Antibody Fv variants against ribosomal protein eS17

The target is small ribosomal subunit protein eS17 from Haloquadratum walsbyi.

Target sequence: MAIKPKYVKQLGTLLLEEYPQAFNTDFETNKESVETLTNVESKGVRNRIAGYITRKKGSNTPPSASA

Starting Fv, with heavy (HC) and light (LC) chains each numbered sequentially: VH: EVQLVQSGAEVKKPGSSVKVSCKASGGTSSLYSVSWVRQAPGQGLEWMGGIVPNFGIINYAQKFQGRVTITADESTSTAYMELSSLRSEDTAVYYCARQPYNSDEGPSWGQGTLVTVSS VL: NFMLTQPHSVSESPGKTVTISCTRSSGSIGIGSVYWYQQRPGSAPTTVIYRNSNRSSGVPDRFSGSIDSSSNSASLTISGLKTEDEADYYCQSYDSSKALKVFGGGTKLTVL

Co-folded model of the target and the binder:
């Protein structure tokens, strides 16, 4: 499946902005949320979106101690 | 920042269809959705459906499923809503609203299009 | 589907603070982002608050949005009320299983 990376990021961004509290740092939970919240039929595409979302949630902004 | 200009008011007979346009100008977001929202006289806002043009993702409110068709033409930055089998209770102002993503802006609203359904 | 319930009307004096509630009937209020729209008579809606608490450009900082999980509601708070704030206010959020939008019934704010 050749879904371009920008489409995965765009859908992930849309989902995070519409459903900010439906996602967390757990990939398996995020997979379920993507399946529930979208009409995306391809499991591979859903997993890539969930992976992107998980990385965004887990990559929390560094502490603001760096000045 | 983005401006939405809708097509002009329409007077329609029962049983006919209406197609309202919503043209965007300005705005910097490459990812957005467009919703169609109507407001009958003296009533609140009612969501009809929406489209994410980049992906052709279209969702309709159950109440309008089968009567509404939402499309977009990215080359002209224009979204469309067509409502068929019109009845007098479809008399309303129809708004488009454009929601950008990955942006520090909230949704922008069109000026509204009055559709009057009368015999 | 779920409902967003708003008080039908609220009123308050100029200079005072008003809070307009938006209660979600099922599922967590936090599951979908909440938006607030202002509609003056005869005009199109405009966005006041987007994504729970962000003010739209040009909206005074006396407008604020918040989420309360314990009451399962969102709130629009307007401090330092001005007569120009007299309008209808609508909340809007998303269904928990599809990207379907739901509007609250609207609240008429009167500034006396």

All structures and binding effects described here, however plausible, are computed rather than measured.

1. The first candidate adds LC G30H + LC D95L to the starting Fv, the initial template. G30, in CDR-L1, grazes target P20 and Q21, and D95, in CDR-L3, has a backbone hydrogen bond with target Y19. Predicted binding is essentially unchanged, and the template stays. H30 packs against target Q21, L95 has no stable contact, and other contacts shift, so gains and losses may cancel.

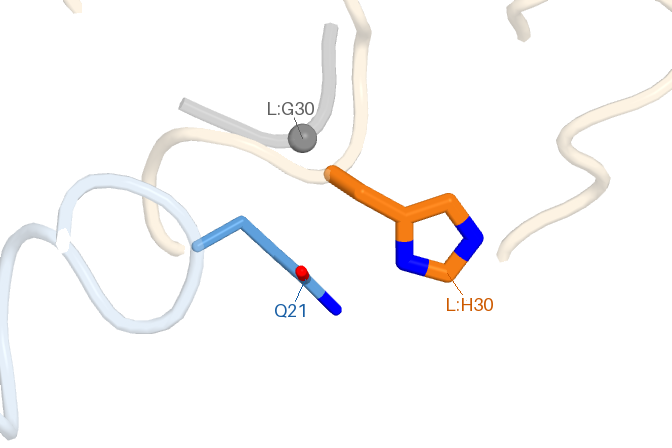
LC G30H beside target Q21, with the old side chain in gray, the new one in orange and the target in blue. The close-ups each come from a single predicted structure, whose polar contacts are dashed; the discussion ignores those that don't recur across predictions.

2. HC Y101N replaces a CDR-H3 tyrosine that lies against target L14, E17 and E18 and hydrogen-bonds to E18. The candidate is a far poorer predicted binder and is dropped. It cannot be placed reliably on the target, which suggests that the large ring anchors the complex in a way a short amide cannot.

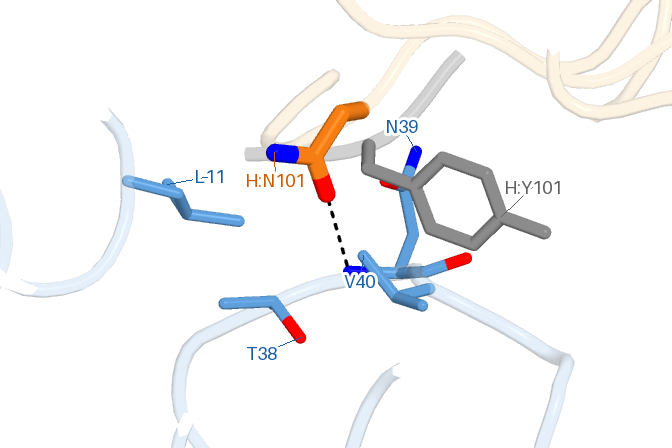
HC Y101N, with the old binder laid onto the new pose and target L11, T38, N39 and V40 drawn.

3. HC L31E puts an acid in CDR-H1, where leucine rests on target Q10. The predicted effect is strongly negative, and leucine is retained. No dependable binding geometry emerges. A plausible cause is the cost of partly burying a charge where a nonpolar side chain sat.

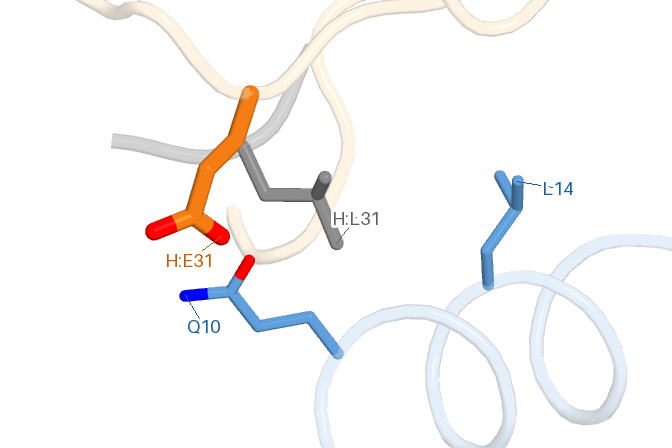
HC L31E with target Q10 and L14.

4. HC F55L alters the CDR-H2 residue that contacts target Y7, Q10 and L11. This candidate comes out far ahead in the prediction and becomes the template. Leucine keeps the same partners, and the adjacent HC N54 gains a hydrogen bond to target Q10. The smaller hydrophobic side chain may let the loop settle better against the helix.

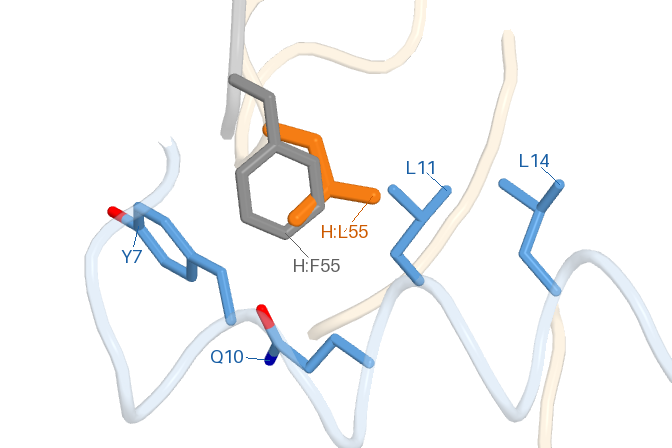
HC F55L among target Y7, Q10, L11 and L14.

5. LC S97T adds a methyl group to a CDR-L3 serine that only brushes target T36 and L37. Predicted binding is slightly improved, and the mutation is carried forward. Threonine touches the same residues just as lightly, so the contacts do not explain the gain.

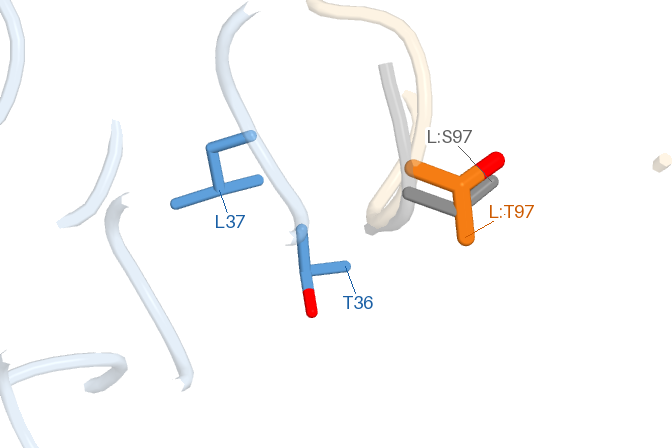
LC S97T near target T36 and L37.

6. HC N54S + LC T97S shortens the CDR-H2 residue hydrogen-bonded to target Q10 and reverts the threonine bordering target T36 and L37. The prediction is about level with the template, which is kept. S54 preserves the hydrogen bond, and S97 remains peripheral. Contacts appear elsewhere with target S64 and S66, near the C-terminus, without evident benefit.

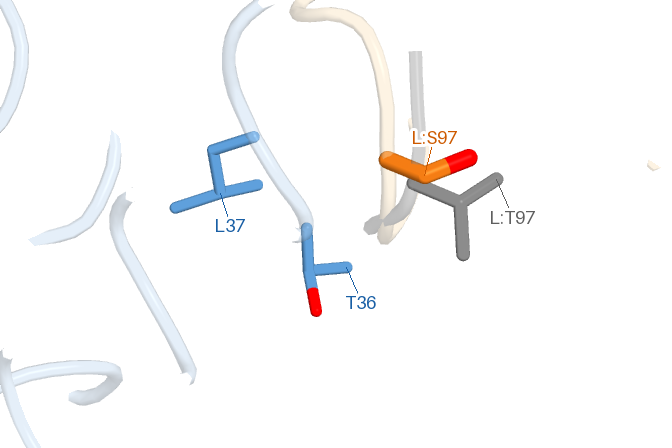
LC T97S alongside target T36 and L37.

7. HC N102G + LC A99P changes both CDR3 loops. N102 makes a backbone hydrogen bond with target E17, while A99 makes one with target Y19 and also packs against it. The pair is predicted to stabilize the complex slightly and enters the template. G102 keeps its bond, which needs no side chain, whereas P99 only skims target E18, Y19 and L37. Altered loop shape may help, but neither mutation can be credited alone.

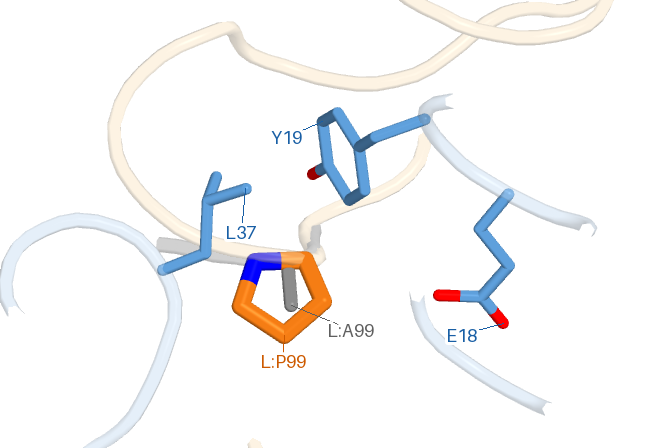
LC A99P with target E18, Y19 and L37.

8. HC Y101L substitutes an aliphatic side chain for the ring that covers target L14, E17 and E18 and hydrogen-bonds to E18. Predicted binding is sharply reduced, so tyrosine stays. Leucine reaches only target L14, and HC L55 loses target L11. Although LC Y35 gains a hydrogen bond to target E18, this apparently cannot replace the tyrosine's reach and polar tip.

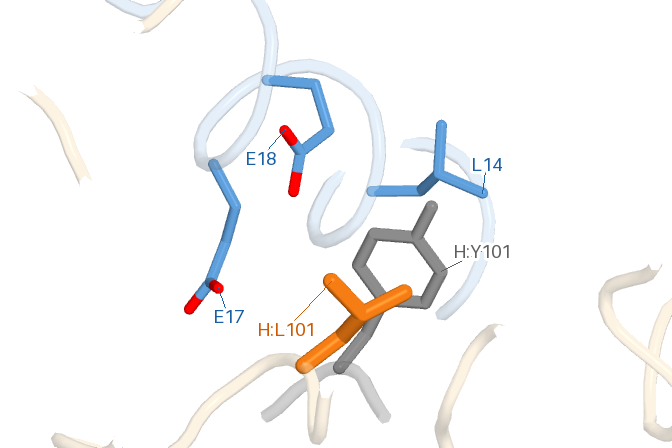
HC Y101L facing target L14, E17 and E18.

9. LC T97Y + LC P99M enlarges two CDR-L3 residues with marginal contacts, T97 to target T36 and L37, and P99 to target E18, Y19 and L37. The predicted effect is neutral, and neither is adopted. M99 packs against target Y19, while Y97 stays at the fringe. LC K98 trades its backbone hydrogen bond with target Y19 for one with T36, suggesting rearrangement without net gain.

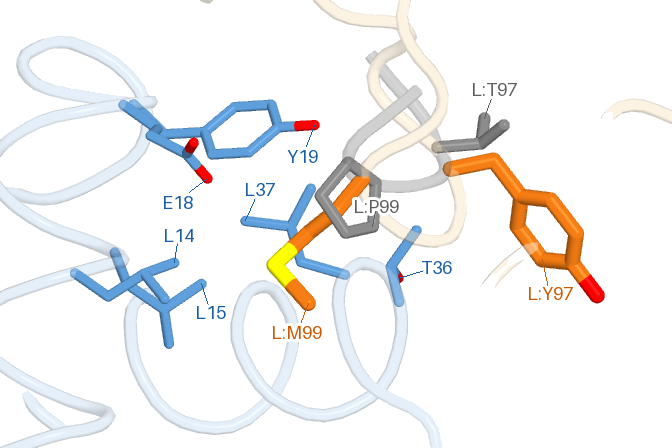
LC T97Y + LC P99M with target L14, L15, E18, Y19, T36 and L37.

10. LC S28H + LC L100F changes a CDR-L1 serine that scarcely meets target Q21 and a CDR-L3 leucine that scarcely meets target Y19. Predicted binding is about the same, leaving the template in place. Both new rings remain in glancing contact, probably too far out to contribute.

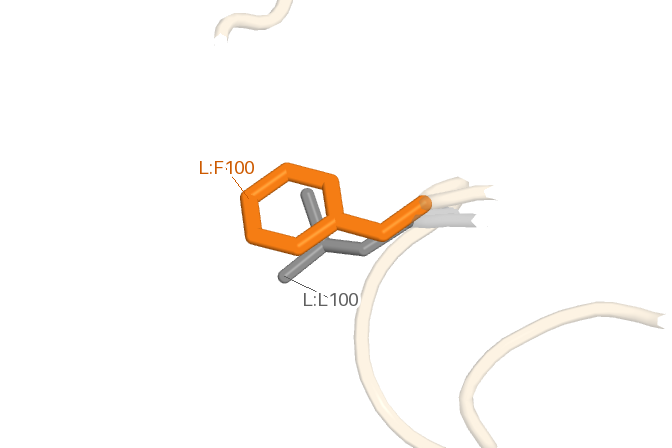
LC L100F, with no target residue close enough to be drawn.

11. LC R51K exchanges the CDR-L2 arginine that lies along target E17 and forms a salt bridge with it. The candidate comes out roughly even in the prediction and is not kept. Lysine maintains the salt bridge, though packing is lost here and between LC S33 and target E18. The positive charge seems to matter more than the group carrying it.

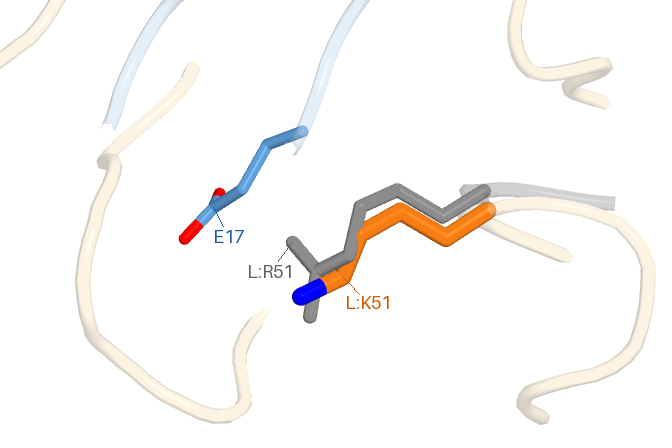
LC R51K opposite target E17.

12. HC N54S + LC T97S is applied again, now on the template containing HC G102 and LC P99. N54 hydrogen-bonds to target Q10, and T97 lightly touches target T36 and L37. This time the candidate is a slightly better predicted binder, and it becomes the template. Both serines reproduce the earlier contacts, which leaves the gain unexplained. The difference from candidate 6 may reflect the changed loops or small variation in the prediction.

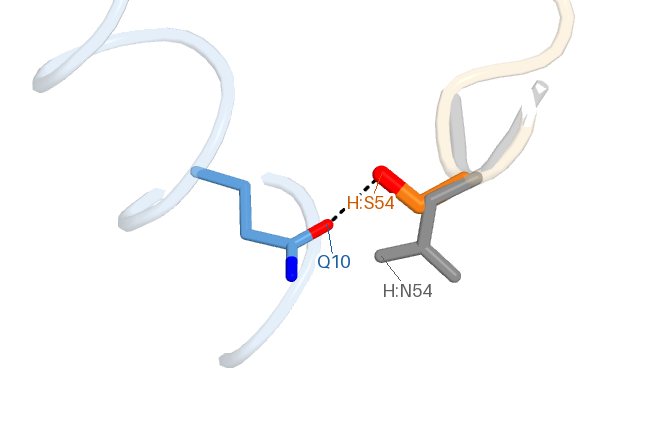
HC N54S next to target Q10.

13. LC S96W + LC P99F places two aromatic residues in CDR-L3. S96 grazes target Y19, T36 and L37, and P99 grazes target E18, Y19 and L37. The pair is predicted to destabilize the complex and is discarded. Yet W96 packs against target A22, S33, T36 and L37, and F99 against target L14, L15 and Y19, with a backbone hydrogen bond to Y19. These richer contacts do not explain the loss, though the added bulk might strain the loop.

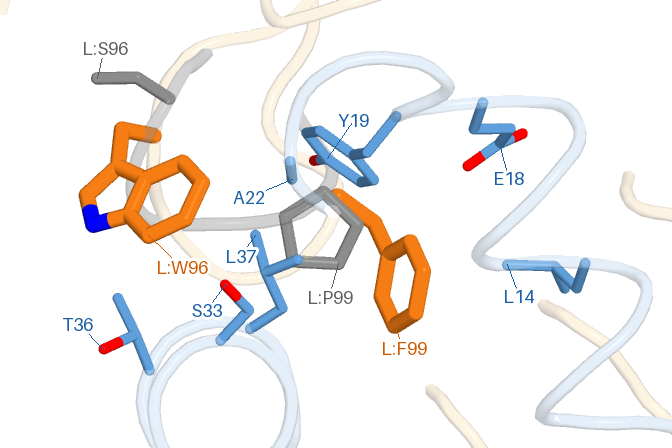
LC S96W + LC P99F with target L14, E18, Y19, A22, S33, T36 and L37.

14. HC P100R replaces a CDR-H3 proline in faint contact with target E17. The candidate comes out behind in the prediction, and proline remains. Arginine finds no lasting partner despite the nearby acid, although the light chain gains some packing. Proline may serve to hold the loop in shape beside HC Y101.

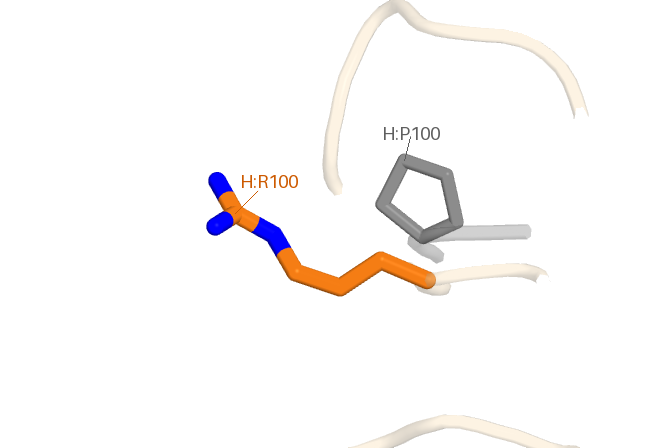
HC P100R, with no target residue near enough to be shown.

15. LC I31F enlarges the CDR-L1 residue that sits against target A22. Predicted binding is effectively unchanged, and the template keeps isoleucine. Phenylalanine retains target A22 and also reaches Y19, so this site appears to accept either hydrophobic shape without rewarding extra area.

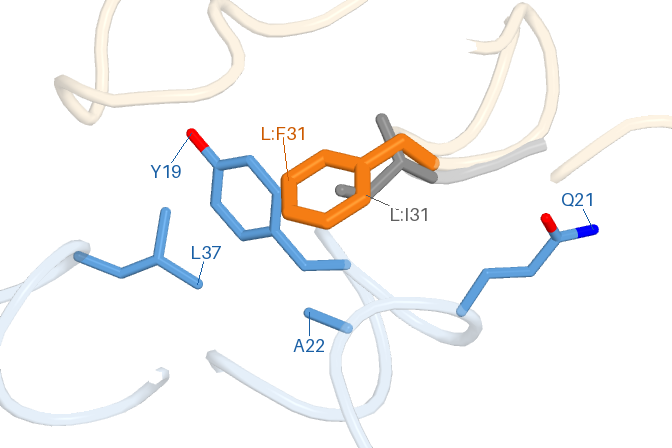
LC I31F among target Y19, Q21, A22 and L37.

16. HC S54T + HC L55V introduces two beta-branched residues into CDR-H2, where S54 hydrogen-bonds to target Q10 and L55 contacts target Y7, Q10 and L11. The predicted effect is negative, and the pair is set aside. T54 makes a backbone hydrogen bond with target Y7 in place of the Q10 bond, and V55 exchanges target L11 for I3. Branching near the backbone may shift the loop, but the two effects cannot be separated.

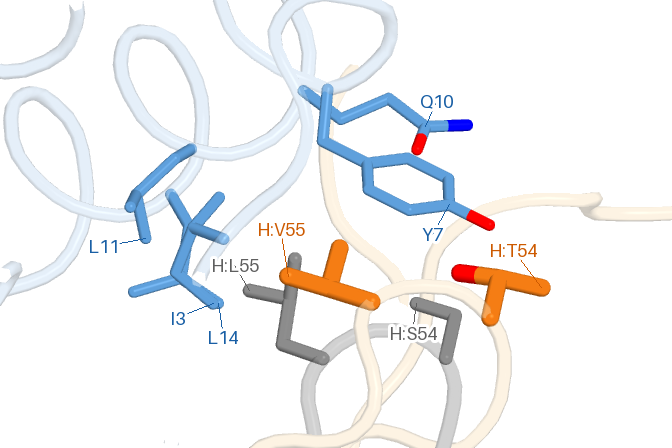
HC S54T + HC L55V with target I3, Y7, Q10, L11 and L14.

17. LC S97R puts a long, charged side chain where serine skirts target T36 and L37. The prediction hardly moves, and serine stays. Arginine packs against target T36, but the salt bridge between LC R51 and target E17 is lost, possibly offsetting any gain.

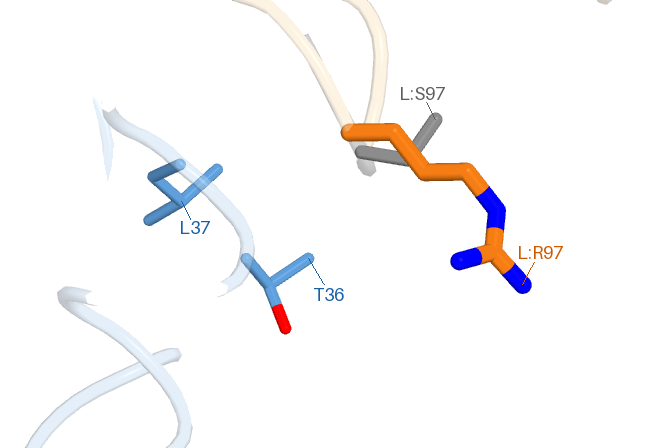
LC S97R beside target T36 and L37.

18. HC Y101M substitutes a flexible thioether for the tyrosine that spans target L14, E17 and E18 and hydrogen-bonds to E18. The candidate is a poorer predicted binder and is not retained. Methionine contacts only target L14. As with asparagine and leucine, the likely deficit is the lack of a ring and hydroxyl that engage the glutamates as well.

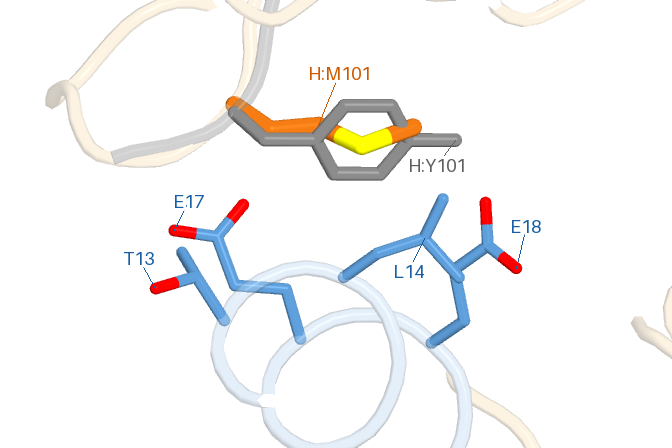
HC Y101M with target T13, L14, E17 and E18.

Candidate 12 is the best overall. It differs from the starting Fv by HC N54S + HC F55L + HC N102G + LC A99P and is a far better predicted binder, with a confidently modelled interface.

Final sequence: VH: EVQLVQSGAEVKKPGSSVKVSCKASGGTSSLYSVSWVRQAPGQGLEWMGGIVPSLGIINYAQKFQGRVTITADESTSTAYMELSSLRSEDTAVYYCARQPYGSDEGPSWGQGTLVTVSS VL: NFMLTQPHSVSESPGKTVTISCTRSSGSIGIGSVYWYQQRPGSAPTTVIYRNSNRSSGVPDRFSGSIDSSSNSASLTISGLKTEDEADYYCQSYDSSKPLKVFGGGTKLTVL

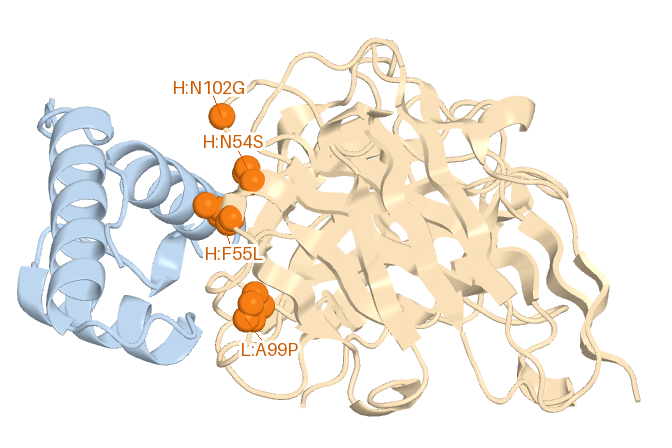
The whole final complex, with the target in pale blue, the binder in pale orange and side chains that differ from the start as orange spheres.

The predictions favor a binder that follows the target's helical surface from Y7 to E18 and continues over Y19 and A22. HC 101 calls for tyrosine, which combines packing on target L14, E17 and E18 with a hydrogen bond to E18. Leucine is favored at HC 55, against target Y7, Q10 and L11, and at HC 31, against target Q10 and T13, while HC V52 adds nonpolar contact with target L14. A small polar residue at HC 54 suits target Q10, a positive charge at LC 51 suits target E17, and a hydrophobic residue at LC 31 suits target A22. HC G102 and LC S33, Y94, D95 and K98 supply hydrogen bonds to target E17 through Y19, many involving backbone atoms.

The predictions disfavor replacing HC Y101, an acid at HC 31, arginine in place of HC P100, paired beta-branched residues at HC 54 and 55, and paired aromatics at LC 96 and 99. Larger side chains along the light-chain rim bring no predicted advantage, even when they add contacts.